Designing a minibinder against a MarR family transcriptional regulator

The surface that this binder covered on its target, a MarR family transcriptional regulator, was largely helical. One stretch offered small alanines and a leucine, flanked by arginines and a glutamate. A second, distant in sequence, added a mix of polar and nonpolar side chains.

Target sequence: MAKKISSTEFQALAELRYRIRLFLREGDAAARLAGLEPQQYLMLLAIRGLAPETPPKIQIFANRLALKHHSAVELVDRLEQRGYVKRTRSREDRREVLVSLLPRGEKLLERVVQQRIGELRASGRELVHAIEPLLRDVRTRNDGGRDKAVSSGQRVRSRSEKSNLPPR

Starting minibinder, 86 residues: NARKAAAEAAIRFLREQMRREPLSPEQTREGERKIRELRRAAAEADDDDDGDLLDALLSLAFFFNQQYPGQYMEFLEALERAMERA

Computed backbone of the complex, before any changes:
């Protein structure tokens, strides 16, 4: 017999989806205002955010952006033409192309990212609050595990937070 | 300069929106401060140095989205059109 989904769970998932959509849309907007197509911004971010021990191969960025390899190559081509990235050949395998940021690309990315982080510090709590109820497993409560009103879930809904100014 | 055109469009759009749907006194002061900073950055920017202009533009756009999320798409479209014409 399927477990019944609570009204609180429906509300939390709907809110999470809404907050994720806003976060992505706001990022696309910041990229466009900086003169970048959203995928260009995401590629620069993926390159800059790569763990230092991971070689910056194009296929790694294709995977992280959910792109086919040739699409990632074309995207890198555009960024290189704009002077934001450069290619080099791997010393281990000279057929392998490595990608790194040029100073102009890094400076542009830093301005966008600094603003995006500031936005998250100002209003990112709403995203955290949206996901939190969904991560809490009802089975971890020994005394029944039922959808009895748990203060954390109900307190997230319809809170009178001044920082959550409703849109007009 | 495309960023200067976007800045002018952003200022016009925010001022008109604040006239139609006034903000609290505190948020009105914040909006006017964002406008002054963006105007200053636009006046000081040149072809080689417009990073401060970008910073001010992004800051005002964020402020607009926080206060008027329902009009944010129209706001962005107005900026994009202004940049294309520049």
């Amino acid at each position: 017999m399927a477990k019944k989904i609570s009204s609180t769970e429906f509300q939390a998932l709907a809110e999470l989806r809404y907050r994720i959509r806003l976060f992505l849309r706001e990022g696309d907007a910041a990229a466009r205002l900086a003169g970048l197509e959203p995928q260009q911004y995401l590629m620069l971010l993926a390159i800059r955010g790569l763990a230092p021990e991971t070689p910056p191969k194009i296929q790694i960025f294709a995977n992280r952006l959910a792109l086919k390899h040739h699409s990632a190559v074309e995207l890198v081509d555009r960024l290189e033409q704009r002077g934001y990235v450069k290619r080099t050949r791997s010393r281990e395998d000279r057929r392998e192309v490595l990608v790194s940021l040029l100073p102009r690309g890094e400076k542009l990315l830093e301005r966008v990212v600094q603003q995006r982080i500031g936005e998250l510090r100002a209003s990112g709590r709403e995203l955290v609050h949206a996901i939190e109820p969904l991560l809490r497993d009802v089975r971890t409560r020994n005394d029944g595990g039922r959808d009895k009103a748990v203060s954390s879930g109900q307190r997230v809904r319809s809170r009178s937070e001044k920082s959550n100014l409703p849109p007009r | 300069n495309a960023r200067k055109a976007a800045a002018e469009a952003a200022i016009r759009f925010l001022r008109e929106q604040m006239r139609r749907e006034p903000l609290s006194p505190e948020q009105t002061r914040e909006g006017e401060r964002k406008i002054r900073e963006l105007r200053r950055a636009a006046a000081e920017a040149d072809d080689d140095d417009d990073g401060d202009l970008l910073d001010a533009l992004l800051s005002l756009a964020f402020f607009f989205n926080q206060q008027y999320p329902g009009q944010y798409m129209e706001f962005l479209e107005a900026l994009e059109r202004a940049m294309e014409r520049a």

All structures and binding outcomes here were computed, and none was measured.

In the starting model, the binder's third helix set Leu54 against target Ala34 and Arg111, Leu58 against target Ala30, Leu33 and Gln115, and Phe62 against target Glu119 and Ala122. Its fourth helix covered target Arg25, Ala29 and Leu33. Binder Asp55 formed a salt bridge with target Arg111, and binder Arg3 reached from the first helix to hydrogen-bond with the backbone of target Ala34.

A script chose the changes, always in the binder. Each variant was built on the current lead, the best design up to that point.

1. Glu21Ser, Ser59Tyr and Gln66Tyr were evaluated together, and the variant was predicted to bind far more weakly than the starting design. Binder Glu21, in a loop, had rested against target Arg168, while in the third helix Ser59 had grazed target Gln115 and Gln66 had lacked a regular partner. The variant could not be placed reliably, so the cause remained unclear.

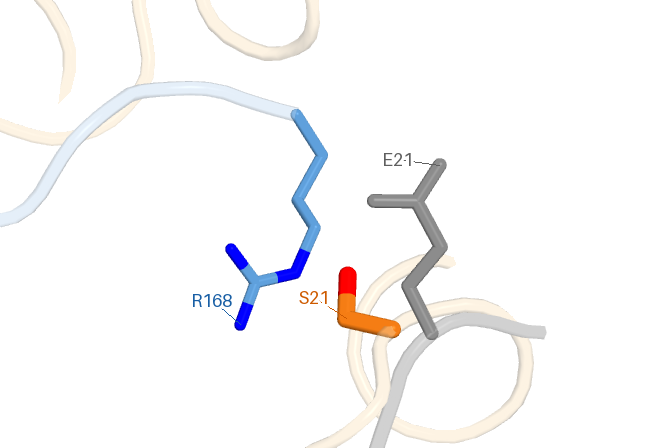
Glu21Ser near target Arg168, with the variant laid onto the earlier pose; close-ups show the old side chain in gray, the new in orange and target residues in blue. Only one of the repeated predictions is pictured each time, with dashes for its possible hydrogen bonds; the text follows the consensus of the predictions, so the two can differ.

2. Compared with the current lead, the binder carrying Arg3Glu and Glu80Tyr showed a large loss of predicted affinity. Binder Arg3 had bonded to the backbone of target Ala34, and Glu80, in the fourth helix, had skimmed target Arg32. No dependable pose emerged. Glutamate cannot donate arginine's hydrogen bond, a plausible cause, although the tyrosine may also have mattered.

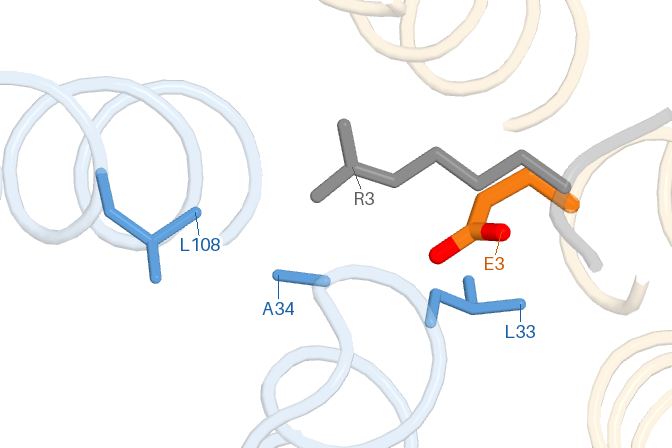
Arg3Glu beside target Leu33, Ala34 and Leu108.

3. Leu54Gln, Asn65Gln and Gln67Val, set against the current lead, came out weaker in the prediction. In the binder's third helix, Leu54 had leaned on target Ala34 and Arg111, Asn65 had hydrogen-bonded to target Glu26, and Gln67 had brushed target Leu165. Making a nonpolar contact polar or lengthening a hydrogen-bonding side chain could each be costly, but the new pose was too uncertain to tell.

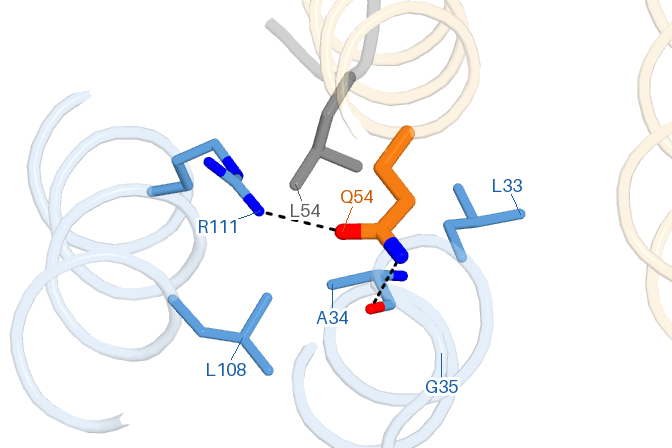
Leu54Gln among target Leu33, Ala34, Leu108 and Arg111.

4. Relative to the current lead, Glu21Arg and Ser59Lys gave a roughly equivalent predicted binder. The old contacts with target Arg168 and Gln115 disappeared, and neither new side chain found a lasting partner, suggesting that those contacts were dispensable. The pose shifted, moving binder Leu58 from target Ala30 and Leu33 to Arg111. The changes were not kept.

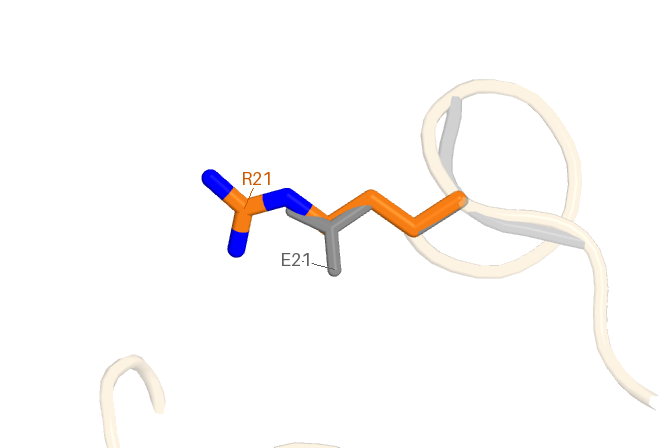
Glu21Arg, with the old binder laid onto the new pose and no target residue near enough to draw.

5. Glu21Asp, Gln67Trp and Met83Trp were tested, and the modelled binding was weaker than the current lead's. The original residues had met target Arg168, Leu165 and Arg32, respectively, the latter two only lightly. Bulky tryptophans may have fitted poorly at these margins, but there was no trustworthy pose to confirm it.

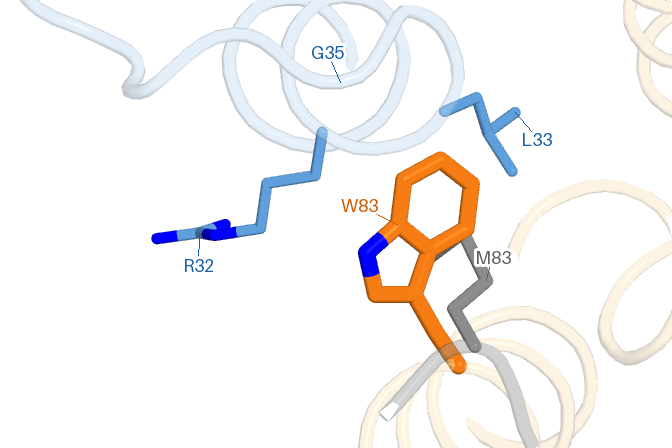
Met83Trp near target Arg32, Leu33 and Gly35.

6. Compared with the current lead, the binder carrying Met73Leu showed essentially no change in predicted affinity. In the fourth helix, leucine lay against target Arg25 as methionine had, so either nonpolar side chain seemed adequate. The pose shifted, with binder Tyr72 gaining a hydrogen bond to target Gln115 and binder Leu58 leaving target Ala30 and Leu33. The starting design remained the lead.

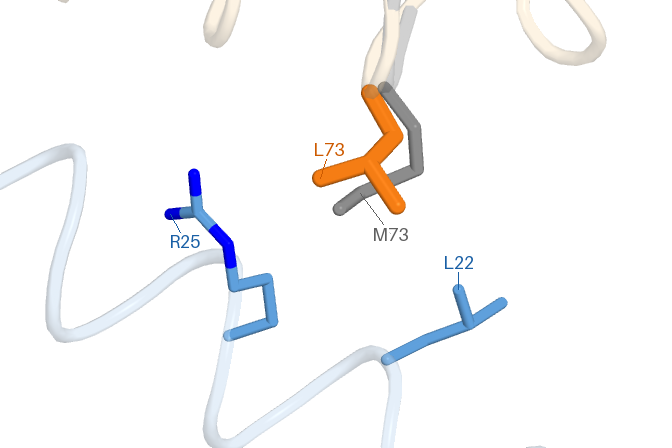
Met73Leu near target Leu22 and Arg25, with the old binder laid onto the new pose.

7. Leu58Ala and Leu76Gly, judged against the current lead, gave far weaker predicted binding. Binder Leu58 had covered target Ala30, Leu33 and Gln115, and binder Leu76 had covered target Ala29 and Leu33. The variant had no convincing placement. Shrinking both probably hollowed out the nonpolar center of the interface, and glycine may also have loosened the fourth helix.

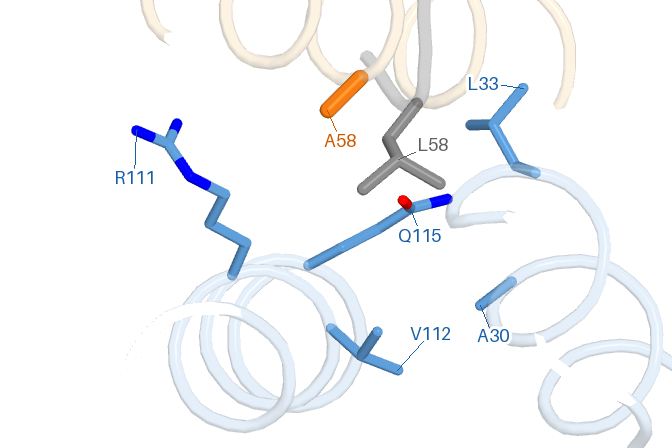
Leu58Ala facing target Ala30, Leu33, Arg111 and Gln115.

8. Relative to the current lead, Gln66Leu and Glu80Ile made a better predicted binder, which became the new lead. Binder position 66 had no consistent partner before or after. Where Glu80 had only skimmed target Arg32, Ile80 nestled against target Ala29, Arg32 and Leu33, plausibly a better match for that mostly nonpolar patch. The pose also shifted: binder Tyr72 gained hydrogen bonds to target Gln115 and Glu119, binder Leu58 traded target Ala30 and Leu33 for Arg111, and binder Gly51 lost its backbone bond to that arginine.

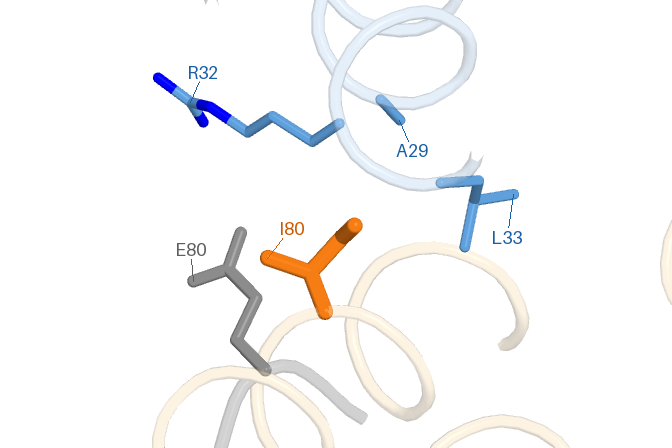
Glu80Ile beside target Ala29, Arg32 and Leu33.

9. Met73Leu was evaluated on this new lead and was predicted to bind about as strongly. Leucine retained methionine's contacts with target Arg25 and Glu26 but missed target Leu22, apparently at little cost. The lead kept methionine.

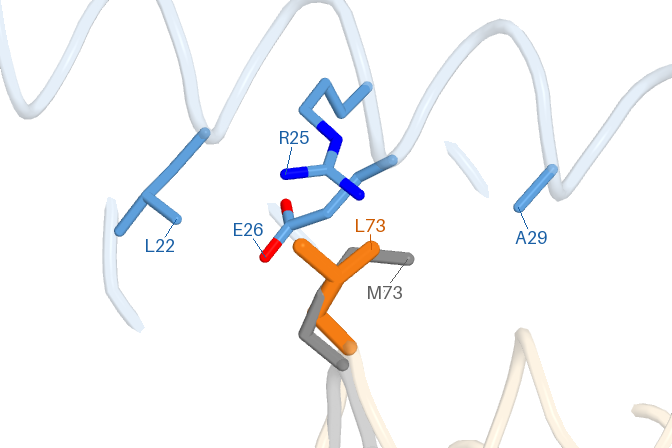
Met73Leu among target Leu22, Arg25, Glu26 and Ala29.

10. Compared with the current lead, the binder carrying Arg3Lys, Asp55Pro and Glu77Asp lost predicted affinity. Lys3 lacked the hydrogen bond to the backbone of target Ala34. Pro55 still touched target Arg111 but could not form the salt bridge, and proline can strain a helix. Asp77 preserved a salt bridge to target Arg25, making the other changes likelier causes. Binder Met73 also lost contact with target Leu22.

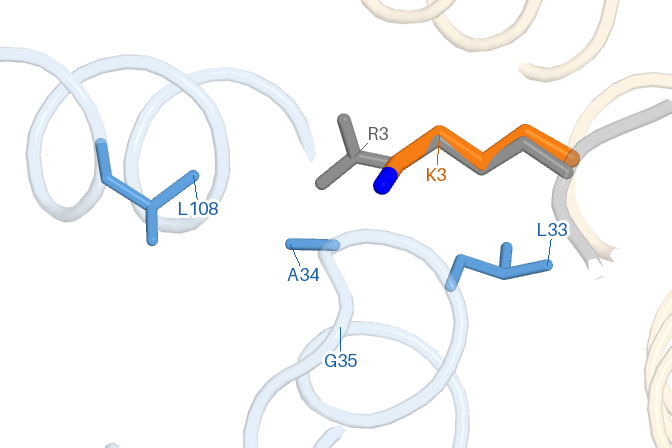
Arg3Lys near target Leu33, Ala34, Gly35 and Leu108.

11. Met73Leu and Leu79Ala, weighed against the current lead, were about equivalent in computed binding and were not carried forward. Leu73 kept the contacts with target Leu22, Arg25 and Glu26. Ala79 scarcely reached target Leu33, which leucine had covered, but binder Leu57 now met that residue and may have compensated.

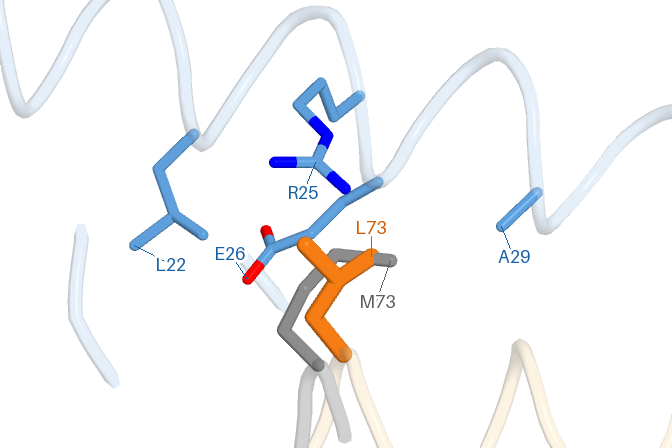
Met73Leu with target Leu22, Arg25, Glu26 and Ala29.

12. Relative to the current lead, Arg3Glu and Gly51Lys made a far poorer predicted binder. Binder Arg3 had bonded to the backbone of target Ala34, and Gly51, in the third helix, had just reached target Arg111. The new pose was unreliable. This repeated the pattern of variant 2 and cast suspicion on the charge reversal, though neither variant isolated it.

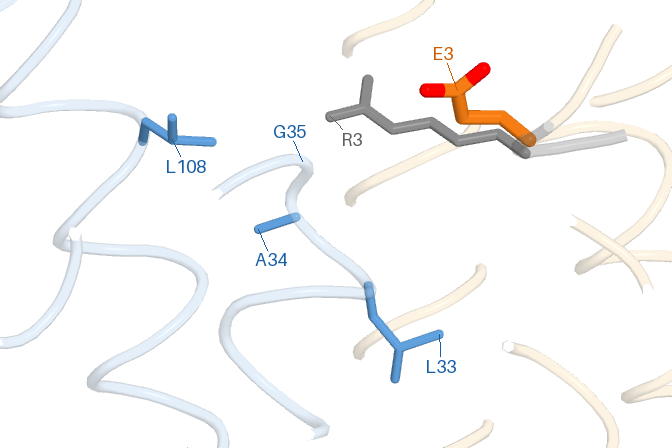
Arg3Glu near target Leu33, Ala34, Gly35 and Leu108.

13. Met73Leu and Ile80Glu were evaluated together, and this binder was predicted to bind more weakly than the current lead. Leu73 touched only target Arg25. Glu80 formed salt bridges with target Arg25 and Arg32 and still met target Ala29, but lost target Leu33. Since Met73Leu alone had been neutral, the loss pointed to position 80, where nonpolar coverage seemed worth more than charge pairing.

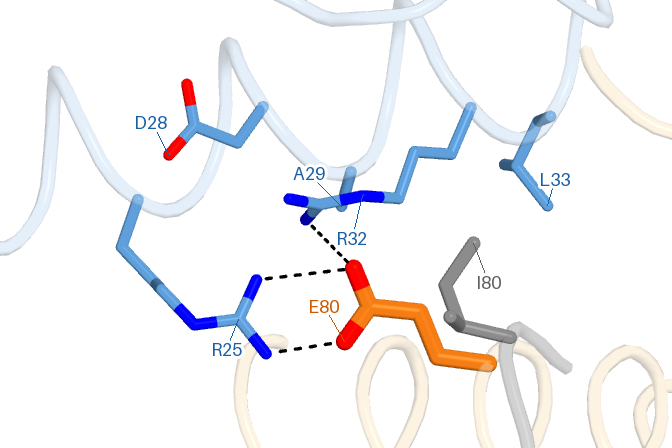
Ile80Glu among target Arg25, Ala29, Arg32 and Leu33.

14. Compared with the current lead, the binder carrying Asp55Lys and Leu76Met showed lower modelled affinity. Lys55 gave up the salt bridge to target Arg111, whose like charge probably repelled it. Met76 kept contact with target Ala29 and added Leu33, but the pose shifted and binder Tyr72 lost its hydrogen bonds to target Gln115 and Glu119. Either change could have contributed.

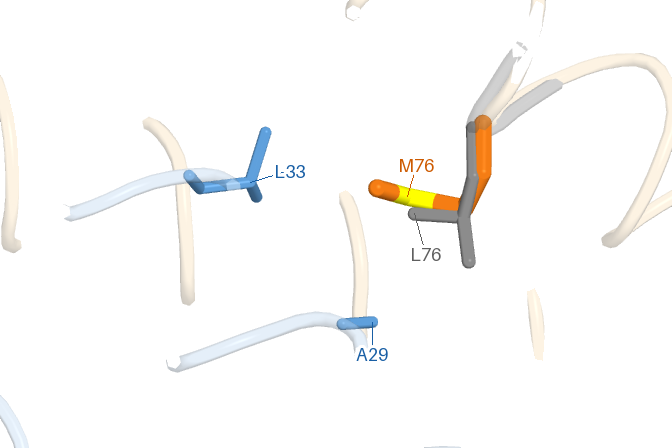
Leu76Met near target Ala29 and Leu33, with the old binder laid onto the new pose.

15. Leu58Phe, Met83Arg and Glu84Arg, set against the current lead, came out stronger in the prediction, and all were carried forward. Leu58 had contacted only target Arg111, whereas the larger Phe58 spanned target Leu33, Arg111 and Gln115. Arg83 kept methionine's contact with target Leu33 and added a hydrogen bond to the backbone of target Arg32. Position 84 stayed unpartnered, and binder Gly51 regained its bond to target Arg111. Both fuller packing and the added bonds may have helped.

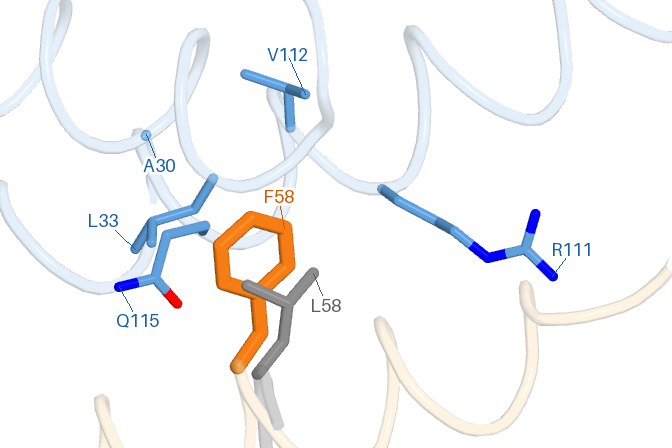
Leu58Phe facing target Ala30, Leu33, Arg111 and Gln115.

16. Relative to the current lead, Glu77Asp left predicted binding about the same. The shorter acid in the fourth helix still formed the salt bridge with target Arg25, suggesting that side-chain length mattered little here. The lead retained glutamate.

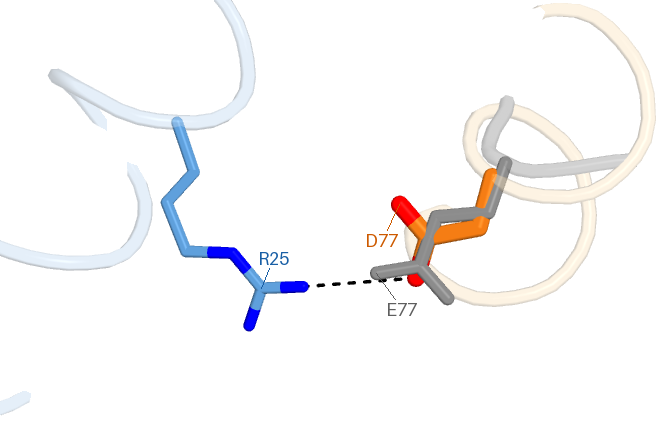
Glu77Asp beside target Arg25.

17. Phe62Asn was tested alone, and the variant was predicted to bind more strongly than the current lead, which it replaced. In the third helix, phenylalanine had rested on target Gly118, while asparagine only grazed target Gln115. These contacts did not explain the gain, although removing a bulky ring may have let the helix settle more comfortably.

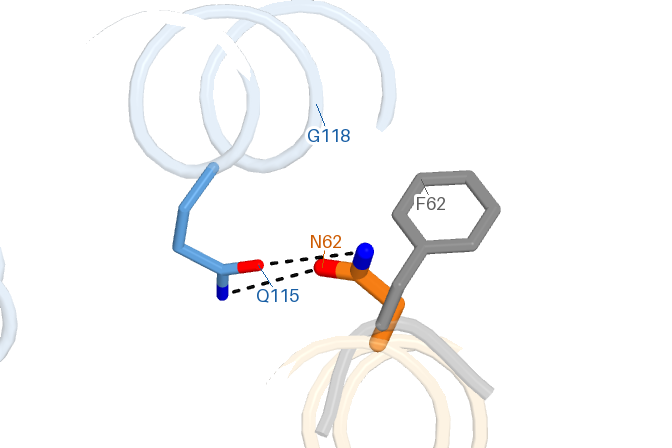
Phe62Asn near target Gln115 and Gly118.

18. Compared with the current lead, the binder carrying Phe58Leu showed a large loss of predicted affinity and was set aside. Phe58 had by now covered target Ala30, Leu33, Arg111 and Gln115, whereas leucine reached only the latter two. This single change isolated the ring's value in this lead, which probably lay in bridging both helical stretches of the target.

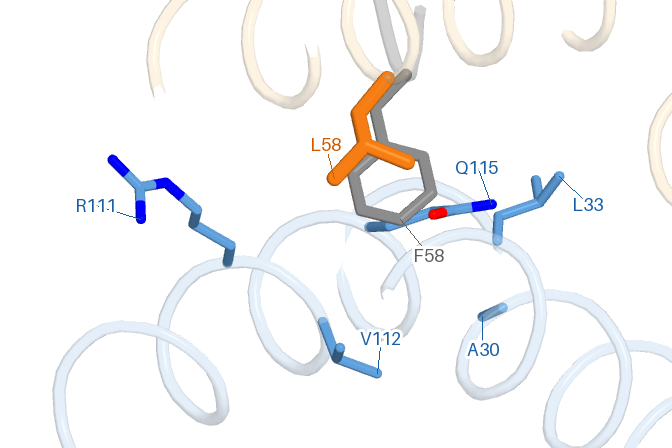
Phe58Leu facing target Ala30, Leu33, Arg111 and Gln115.

The best design overall was variant 17, which carried Leu58Phe, Phe62Asn, Gln66Leu, Glu80Ile, Met83Arg and Glu84Arg. It was predicted to bind far better than the starting design, and its interface was modelled with confidence.

Final sequence: NARKAAAEAAIRFLREQMRREPLSPEQTREGERKIRELRRAAAEADDDDDGDLLDALFSLANFFNLQYPGQYMEFLEALIRARRRA

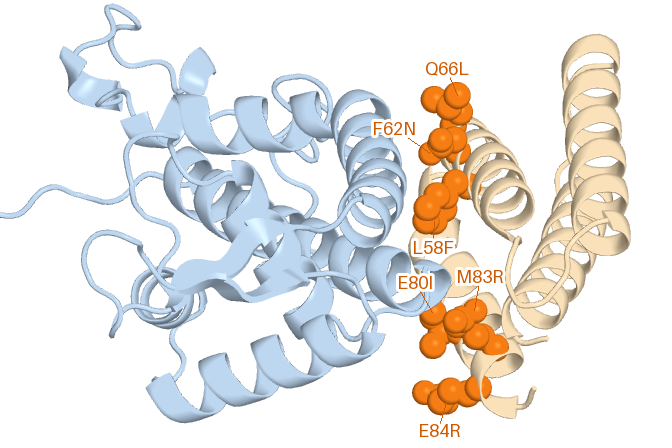
The whole final complex, with the target in pale blue, the binder in pale orange and side chains that differ from the start as orange spheres.

The predictions favored a binder that covered target Ala29, Ala30, Leu33 and Ala34 with substantial nonpolar side chains. The clearest evidence supported an aromatic ring at binder position 58 and isoleucine at 80. Binder Leu54 and Leu76 completed that cover, although neither was changed alone.

Around this center, the favored design made polar contacts. Binder Arg3 and Arg83 bonded to the target backbone at Ala34 and Arg32, acids at binder positions 55 and 77 paired with target Arg111 and Arg25, and binder Tyr72 hydrogen-bonded to target Gln115 and Glu119. Elsewhere in the binder, the predictions preferred asparagine to phenylalanine at 62, and accepted methionine or leucine at 73 and either acid at 77.

The predictions argued against returning binder position 58 to leucine or 80 to glutamate. With less certainty, because these changes came in combinations, they also disfavored replacing binder Arg3, putting proline or lysine at 55, making 54 polar, and trimming 58 and 76 to alanine and glycine.